Substitutions in an antibody Fv directed at a DnaJ domain protein

The target is the heat shock protein DnaJ domain protein from Pseudobacteroides.

Target sequence, possibly a single domain: MGNEELNLMLEKLTKLRDQLVKLNEKTGALDRARGMREEILKVGWKGIMEKYHPDVNTQDPAANELFKMYKFVYEDMKKKMMDM

Starting Fv: VH: EVKLHQSGAELVNPGASVKISCKAPGYFFKGKFIEWVKQRPGHGLEWIGEIFLVSRSINYNEKFKDKATFTADTSSNTAYMQLSSLTSDDSAVYYCAKSNYMYWGQGTTVTVSS VL: DIELTQSPSSMYASLGERVTITCKASQDIGFGLNWFQQKPGKSPKTLIYHLDELQDGVPSRFSGSGSGQDYSLIISSLEFEDMGIYYCLQNLKLPETFGGGTKLELK

In silico complex, binder last:
């Protein structure tokens, strides 16, 4: 078996793995978004700010990205309510 | 009981300004909204607006946008509301509240002389 | 602005009676309804927040319920200390708005 044939097979397996990882990440993101929506409905945007605002969570390196996710979910919820 | 302390009663002339303070213990202050509420006899309660203390982000009720100004001093754990161009309609008791109204100040009575 | 209409504006009730105070919103406010009690010369006191959650130190005879536009504060067995004025507040949408109040007096 030549090195070219082995490399082609490895490339195909790597692409398949990457596709499966992306699918799993998308599924997890949808579950997180549902959980975030439920939390926002319960405690309101002010409750989310008091808990997750980056300036409240200065020691958490993921605080900015987490808060951006909550903000995106919240703005999407507002758009759907206004389109009614 | 009451964990927010507001400044004392004010008797002021029309056209003047007044600045009401709302002080909290340090462990309460950061990371919370401070709400400001007006109460006139016979008019119930009105929401003036709110300030998010850590970022100083502010939401005003449009009715009070040109009347009230919110500030805060995090080093002294004090929020402030300034009321400008006072008229008799501004005579009321003013409250601050924190943490989704779990804690209320004792109220500050403002009387605008006529 | 979301308008909150409280009913009744005033009422008399007897000790031990079940009391229901209603708050009707001009649109759906979800869990964004809160209830306050105010006694003469005192600051308001939070009773119920997030629709049906009881504030610490508030007797269990108080409860909140409702959905959509129709909300209620219930006192299961009225006590003398429950006299005062009751307010609802919605804080789902800005500006936050209060109901007109319900004065509860002993019969």
């Amino acid at each position: 078996m030549g090195n070219e044939e082995l490399n082609l097979m490895l490339e195909k397996l790597t692409k398949l793995r990457d596709q499966l990882v992306k699918l799993n990440e998308k599924t997890g993101a949808l579950d997180r978004a549902r959980g975030m929506r439920e939390e926002i409905l319960k405690v309101g945007w002010k409750g989310i700010m008091e808990k997750y605002h980056p300036d409240v969570n200065t020691q958490d390196p993921a605080a900015n990205e987490l808060f951006k996710m909550y903000k995106f979910v919240y703005e999407d919820m507002k758009k759907k309510m206004m389109d009614m | 009981e009451v964990k927010l302390h507001q400044s004392g009663a004010e008797l002021v002339n029309p056209g003047a300004s007044v600045k009401i303070s709302c002080k909290a213990p340090g462990y309460f202050f950061k990371g919370k909204f401070i709400e400001w509420v007006k109460q006139r006899p016979g008019h119930g309660l009105e929401w003036i607006g709110e300030i998010f203390l850590v970022s100083r982000s502010i939401n005003y009720n449009e009715k009070f946008k040109d009347k009230a100004t919110f500030t805060a001093d995090t080093s002294s754990n004090t929020a402030y509301m300034q009321l400008s161009s006072l008229t008799s309609d501004d005579s009321a008791v003013y409250y601050c509240a924190k943490s989704n109204y779990m804690y209320w100040g004792q109220g500050t009575t403002v009387t605008v002389s006529s | 602005d979301i308008e909150l209409t409280q009913s009744p504006s005033s009422m008399y009730a007897s000790l031990g009676e079940r009391v229901t105070i209603t708050c009707k919103a001009s649109q759906d406010i979800g869990f964004g309804l809160n209830w306050f009690q105010q006694k003469p010369g005192k600051s308001p006191k939070t009773l119920i927040y997030h629709l049906d959650e009881l504030q610490d130190g508030v007797p269990s005879r108080f409860s909140g319920s409702g959905s959509g536009q129709d909300y209620s504060l219930i006192i299961s067995s009225l006590e003398f200390e429950d006299m005062g004025i009751y307010y609802c507040l919605q804080n789902l949408k800005l500006p936050e708005t209060f109901g007109g109040g319900t004065k509860l007096e002993l019969k």

Every structure and binding outcome described here is a computational prediction, and none is a measurement.

The first trial is H:F28D/L:G30Y. (H: and L: mark the binder's heavy and light chains, unprefixed residues are the target's, and numbering is sequential along each chain.) Neither original residue, in CDR-H1 and CDR-L1, touches the target consistently. Predicted affinity goes up, and the variant becomes the running best. L:Y30 lies against L41 while H:D28 stays out of contact, so the added nonpolar contact is a plausible reason, although the substitutions are not tested separately.

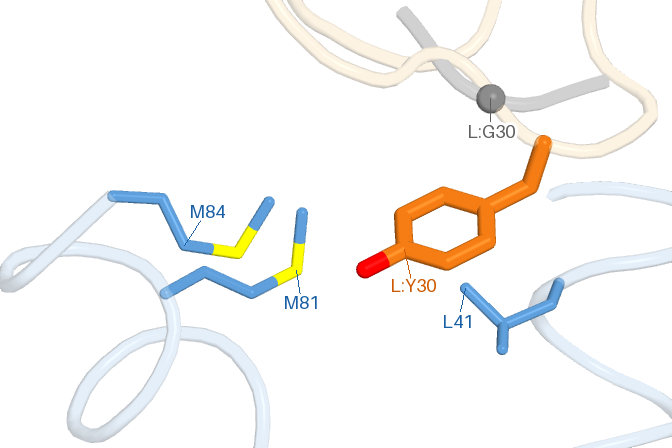
L:G30Y near L41, M81 and M84, with the old side chain gray, the new one orange and target residues blue. The close-ups each come from a single predicted structure, whose polar contacts are dashed; the description keeps to bonds found in a majority of the models.

In L:G32I/L:E96Q, the glycine being replaced grazes L41, and the CDR-L3 glutamate forms a salt bridge with K46. The modelled hold on the target is far looser, and the pair is dropped. No reliable binding arrangement emerges. Losing a charge beside K46, crowding by isoleucine, or both could be responsible.

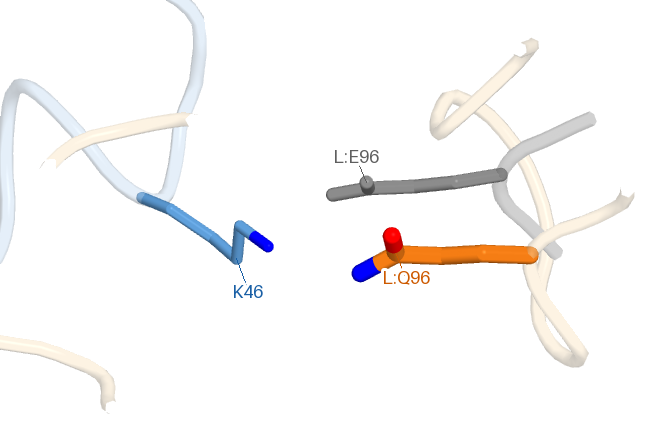
L:E96Q beside target K46.

H:E50L/L:H50D replaces another salt-bridge partner of K46, in CDR-H2, and a CDR-L2 histidine resting on K42 and V43. The predicted result is a large loss of binding relative to the running best, which stands. The Fv cannot be placed with confidence. Leucine offers the lysine no polar partner, and aspartate probably suits nonpolar V43 poorly.

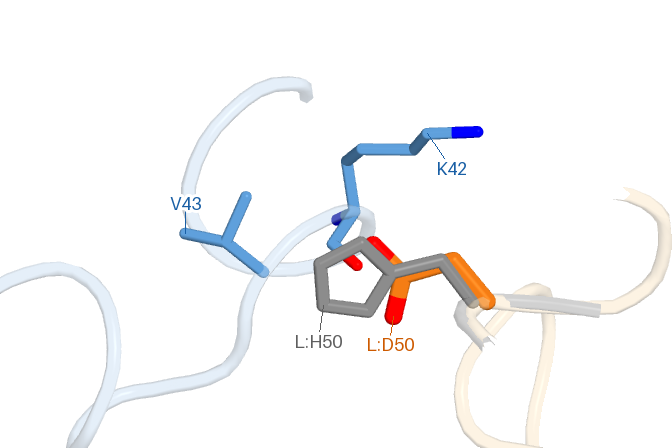
L:H50D near K42 and V43, with the variant overlaid on the earlier design's pose.

L:D28I/L:Y30K changes a CDR-L1 aspartate with no lasting contact and the tyrosine covering L41. The effect is computed to be unfavorable for binding, so neither is kept. Neither new residue engages the target, which supports the inference that a ring at L:30 is useful.

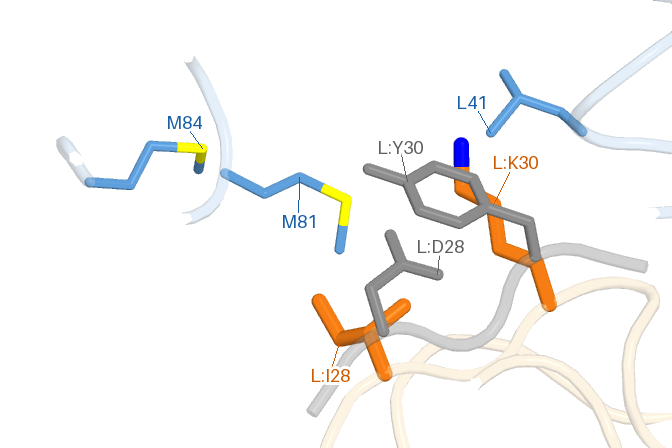
L:D28I/L:Y30K with target L41, M81 and M84.

H:E50D/L:F31Y shortens the acid paired with K46 and adds a hydroxyl to the CDR-L1 ring lying on L41 and K42. The predicted effect on binding is an improvement, and both substitutions enter the running best. Each new residue keeps its predecessor's contacts, while a salt bridge from L:D52 to K42 disappears. These contacts do not explain the gain.

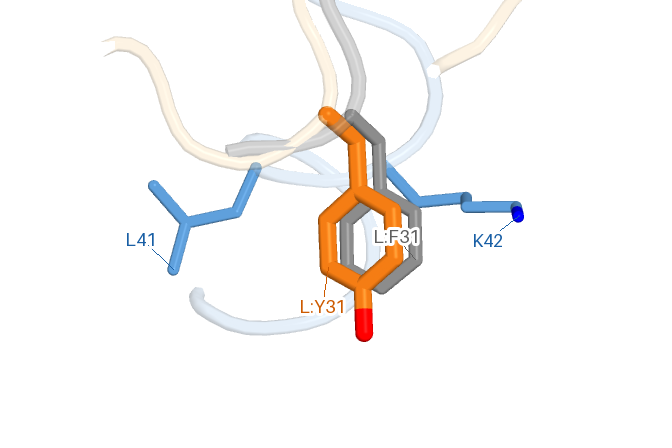
L:F31Y beside L41 and K42.

H:S55A/H:N100Q alters a CDR-H2 serine that brushes H53 and D55 and a CDR-H3 asparagine with no regular partner. Predicted affinity stays about the same, and the running best is unchanged. Alanine meets H53 and glutamine reaches K46, but H:K32 loses its salt bridge to target E50. Small gains and losses may cancel.

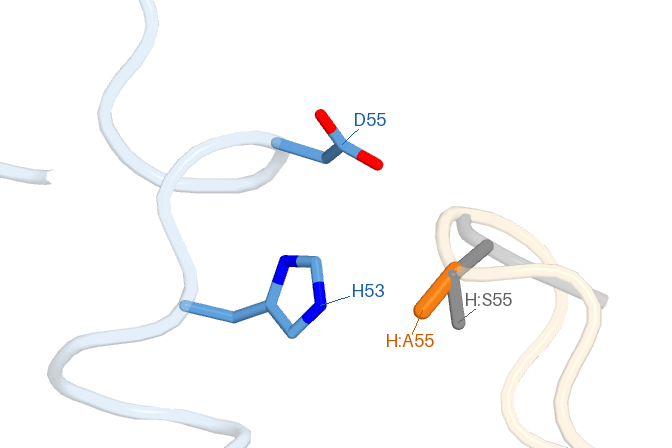
H:S55A beside target H53 and D55.

H:G31P/H:D50Y replaces a CDR-H1 glycine lightly touching target E50 and V56, along with the aspartate paired with K46. The predicted hold is much looser, and the variant is set aside. Proline makes no sustained contact, and tyrosine leans on K46 without balancing its charge. H:V54 gains contact with V56, but target E50 loses its salt bridge to H:K32, its backbone hydrogen bond from H:F33 and its contact with H:F52. The bulky ring, the rigid proline or both may displace these loops.

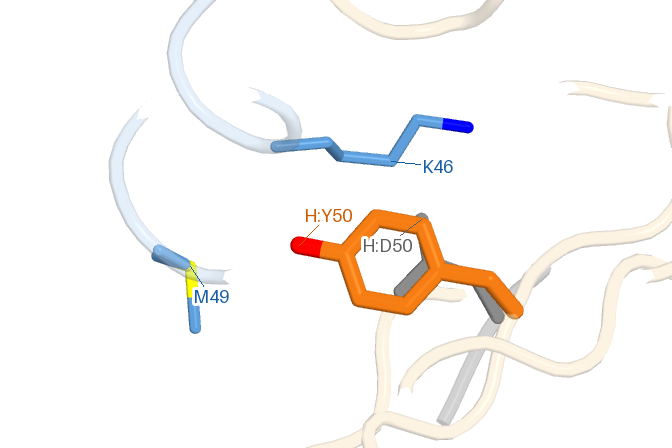
H:D50Y near K46 and M49.

H:V54N/L:H50W changes the CDR-H2 valine against D55 and the histidine against K42 and V43. Computed binding shows a large loss, and the running best is retained. Both new residues keep the same neighbors, yet H:K32 parts from target E50 altogether. The larger tryptophan may shift the Fv, though the local contacts offer no clear explanation.

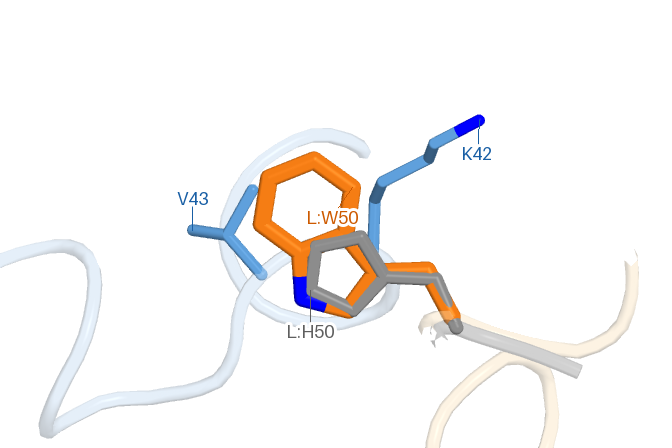
L:H50W beside K42 and V43.

H:F33K/L:H50N changes that histidine together with the CDR-H1 phenylalanine that spans K46, M49 and E50 and makes a backbone hydrogen bond to E50. The pair is predicted to be strongly unfavorable for binding and is not kept. No dependable complex forms in the model. Lysine would put positive charge near K46 in place of a broad nonpolar surface, and asparagine may cover V43 less well.

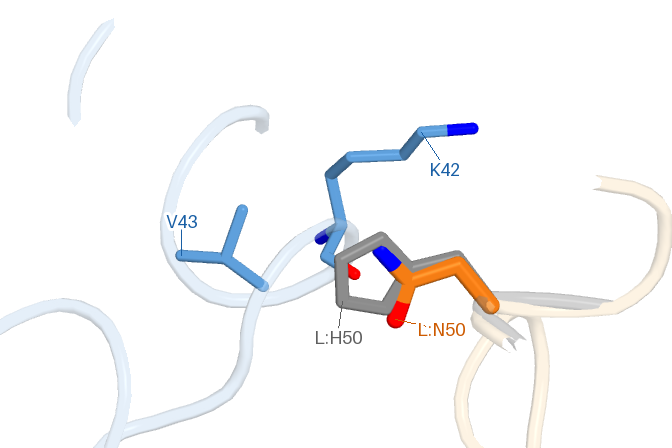
L:H50N near K42 and V43, with the variant superimposed on the earlier design's pose.

H:S55N/L:L92I involves two marginal contacts, the serine's with H53 and D55 and the CDR-L3 leucine's with M81. The predicted effect on binding is roughly neutral, and neither substitution is adopted. Asparagine hydrogen-bonds to D55, isoleucine meets L41, and H:F52 extends to V56. The extra contacts bring no clear benefit, perhaps partly because the hydrogen bond merely replaces one to water.

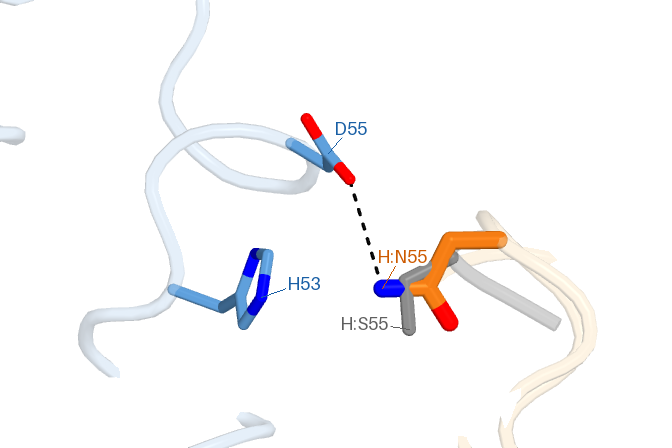
H:S55N beside target H53 and D55.

L:Y30H/L:E96D exchanges the ring on L41 and shortens an acid bridged to K46. Expected affinity is essentially unchanged, as is the running best. Both interactions survive, and H:E35 now also nestles against K46. These positions appear to tolerate a smaller side chain of similar character.

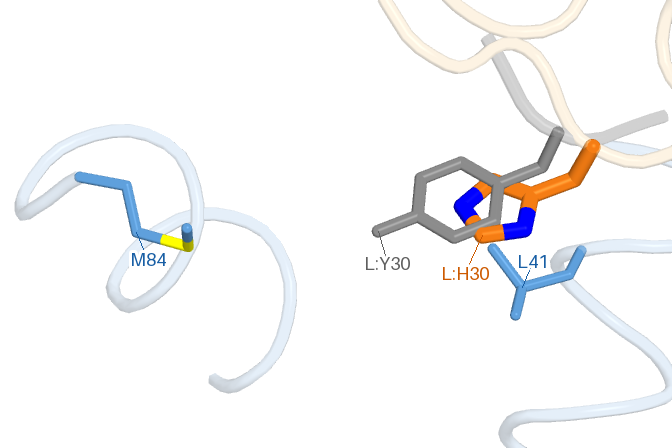
L:Y30H near L41 and M84.

H:D50S/L:L92F replaces an aspartate paired with K46 and the leucine skimming M81. The modelled hold is neither appreciably tighter nor looser, so the pair is left behind. Serine hydrogen-bonds to K46, phenylalanine rests on M84, and L:Y30 reaches M81. A polar partner may suffice at H:50, or the new methionine contacts may offset the missing charge.

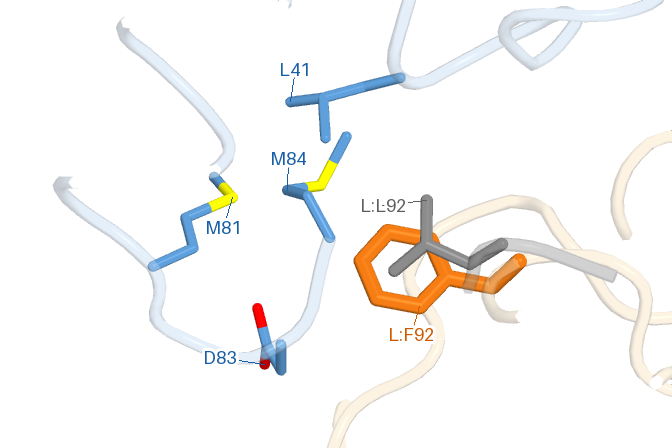
L:L92F with L41, M81, D83 and M84.

H:K32V/H:F33M removes the CDR-H1 lysine bridged to target E50 and the ring across K46, M49 and E50. Predicted binding falls far below that of the running best, which remains. The variant has no trustworthy placement. Valine cannot pair with glutamate, and flexible methionine is probably a poor replacement for a flat ring.

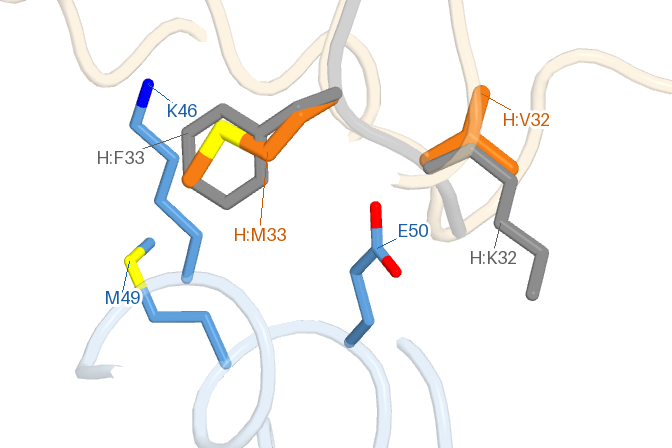
H:K32V/H:F33M near target K46, M49 and E50.

H:K32R/L:E96R substitutes arginine for salt-bridge partners of target E50 and K46, respectively. The computed effect on binding is highly unfavorable, and both are discarded. H:R32 keeps the bridge, though not the close packing, while L:R96 presses its positive charge against K46. Repulsion is the likely cause.

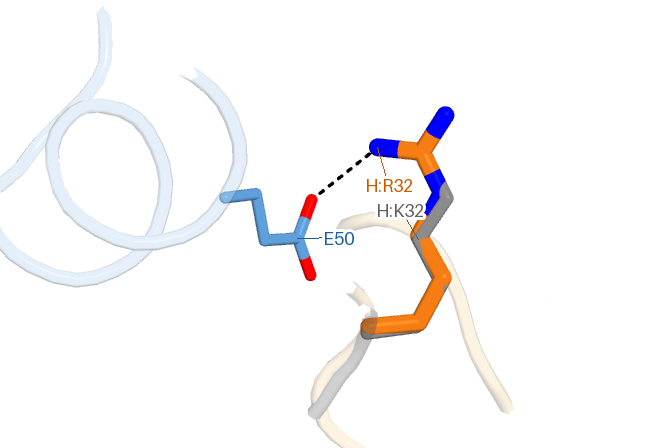
H:K32R beside target E50.

H:L53P/L:L92F replaces a CDR-H2 leucine with no persistent target contact and the leucine at the edge of M81. Predicted binding improves, making this the running best. Phenylalanine settles on M81, H:F52 reaches V56, and L:D52 regains its salt bridge with K42. Proline stays out of contact but may shape its loop. Since L:L92F gives only parity alongside H:D50S, its own share is uncertain.

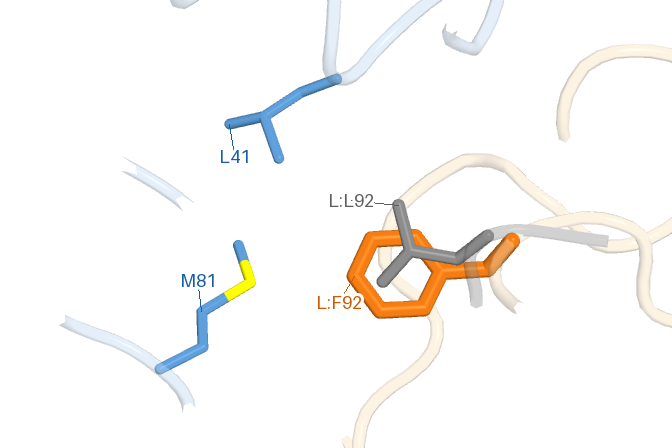
L:L92F near L41 and M81.

H:K32T/H:F52Y changes the lysine now simply resting on target E50 and the CDR-H2 ring touching M49, E50, H53 and V56. Predicted affinity goes down, and the pair is not retained. Threonine still touches E50. Tyrosine keeps M49 and H53 and hydrogen-bonds to the M49 backbone but leaves E50 and V56, while H:D50 fits less closely against K46. Satisfying the hydroxyl may pull the ring from a better position.

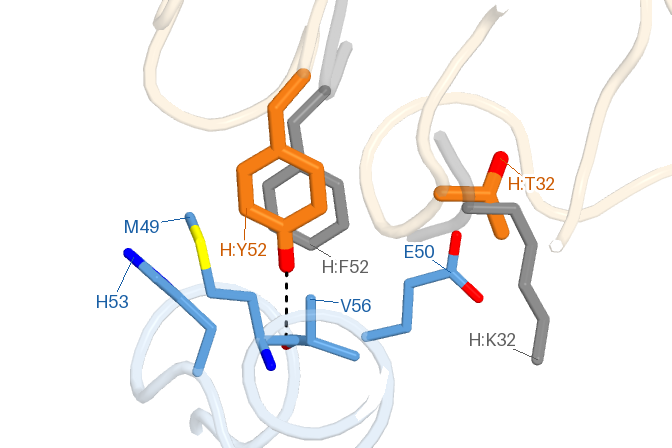
H:K32T/H:F52Y with target M49, E50, H53 and V56.

H:F52H/L:Y31E replaces the same phenylalanine and the tyrosine on L41 and K42. The predicted hold is far looser, and the running best stays. No convincing bound structure results. Both replacements are smaller and more polar, which probably sacrifices nonpolar contact on both chains.

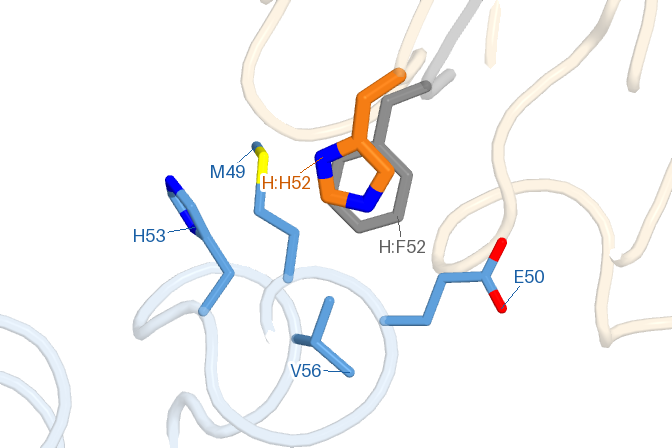
H:F52H with target M49, E50, H53 and V56.

The overall best design carries H:F28D/H:E50D/H:L53P and L:G30Y/L:F31Y/L:L92F. It is predicted to bind far better than the starting Fv, with a confidently modelled interface.

Final Fv: VH: EVKLHQSGAELVNPGASVKISCKAPGYDFKGKFIEWVKQRPGHGLEWIGDIFPVSRSINYNEKFKDKATFTADTSSNTAYMQLSSLTSDDSAVYYCAKSNYMYWGQGTTVTVSS VL: DIELTQSPSSMYASLGERVTITCKASQDIYYGLNWFQQKPGKSPKTLIYHLDELQDGVPSRFSGSGSGQDYSLIISSLEFEDMGIYYCLQNFKLPETFGGGTKLELK

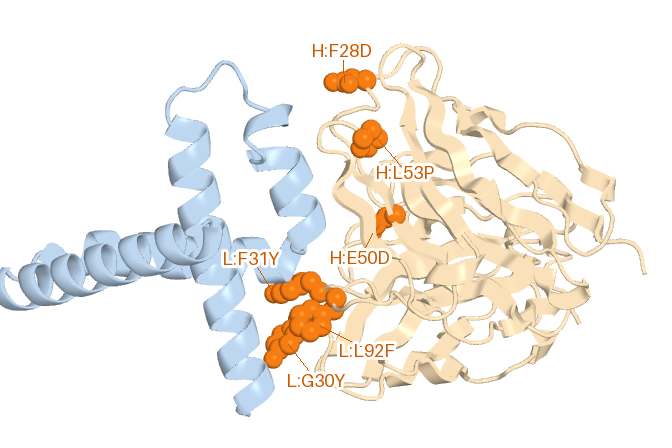
The final complex, with the target pale blue, the binder pale orange and side chains that differ from the start as orange spheres.

The predictions favor a binder that meets the target's lysines with acids and covers the neighboring nonpolar surface with rings. H:E35, H:D50 and L:E96 surround K46, while L:D52 and L:E53 pair with K42. Either acid appears acceptable at H:50 and L:96, and serine is tolerated at H:50 in the one combination tried. Phenylalanine is favored at H:33 and H:52, over M49 and its neighbors, with H:K32 against target E50. On the light chain, the preference is for rings at L:30 and L:31 over L41, histidine at L:50 against K42 and V43, and, less certainly, phenylalanine at L:92 by M81.

The predictions argue against positive charge beside K46, bulky uncharged residues in place of its acidic partners, and charged residues in place of the interface rings. Extra hydrogen bonds bring no evident reward. Because every trial pairs two substitutions, these preferences for individual positions remain inferences.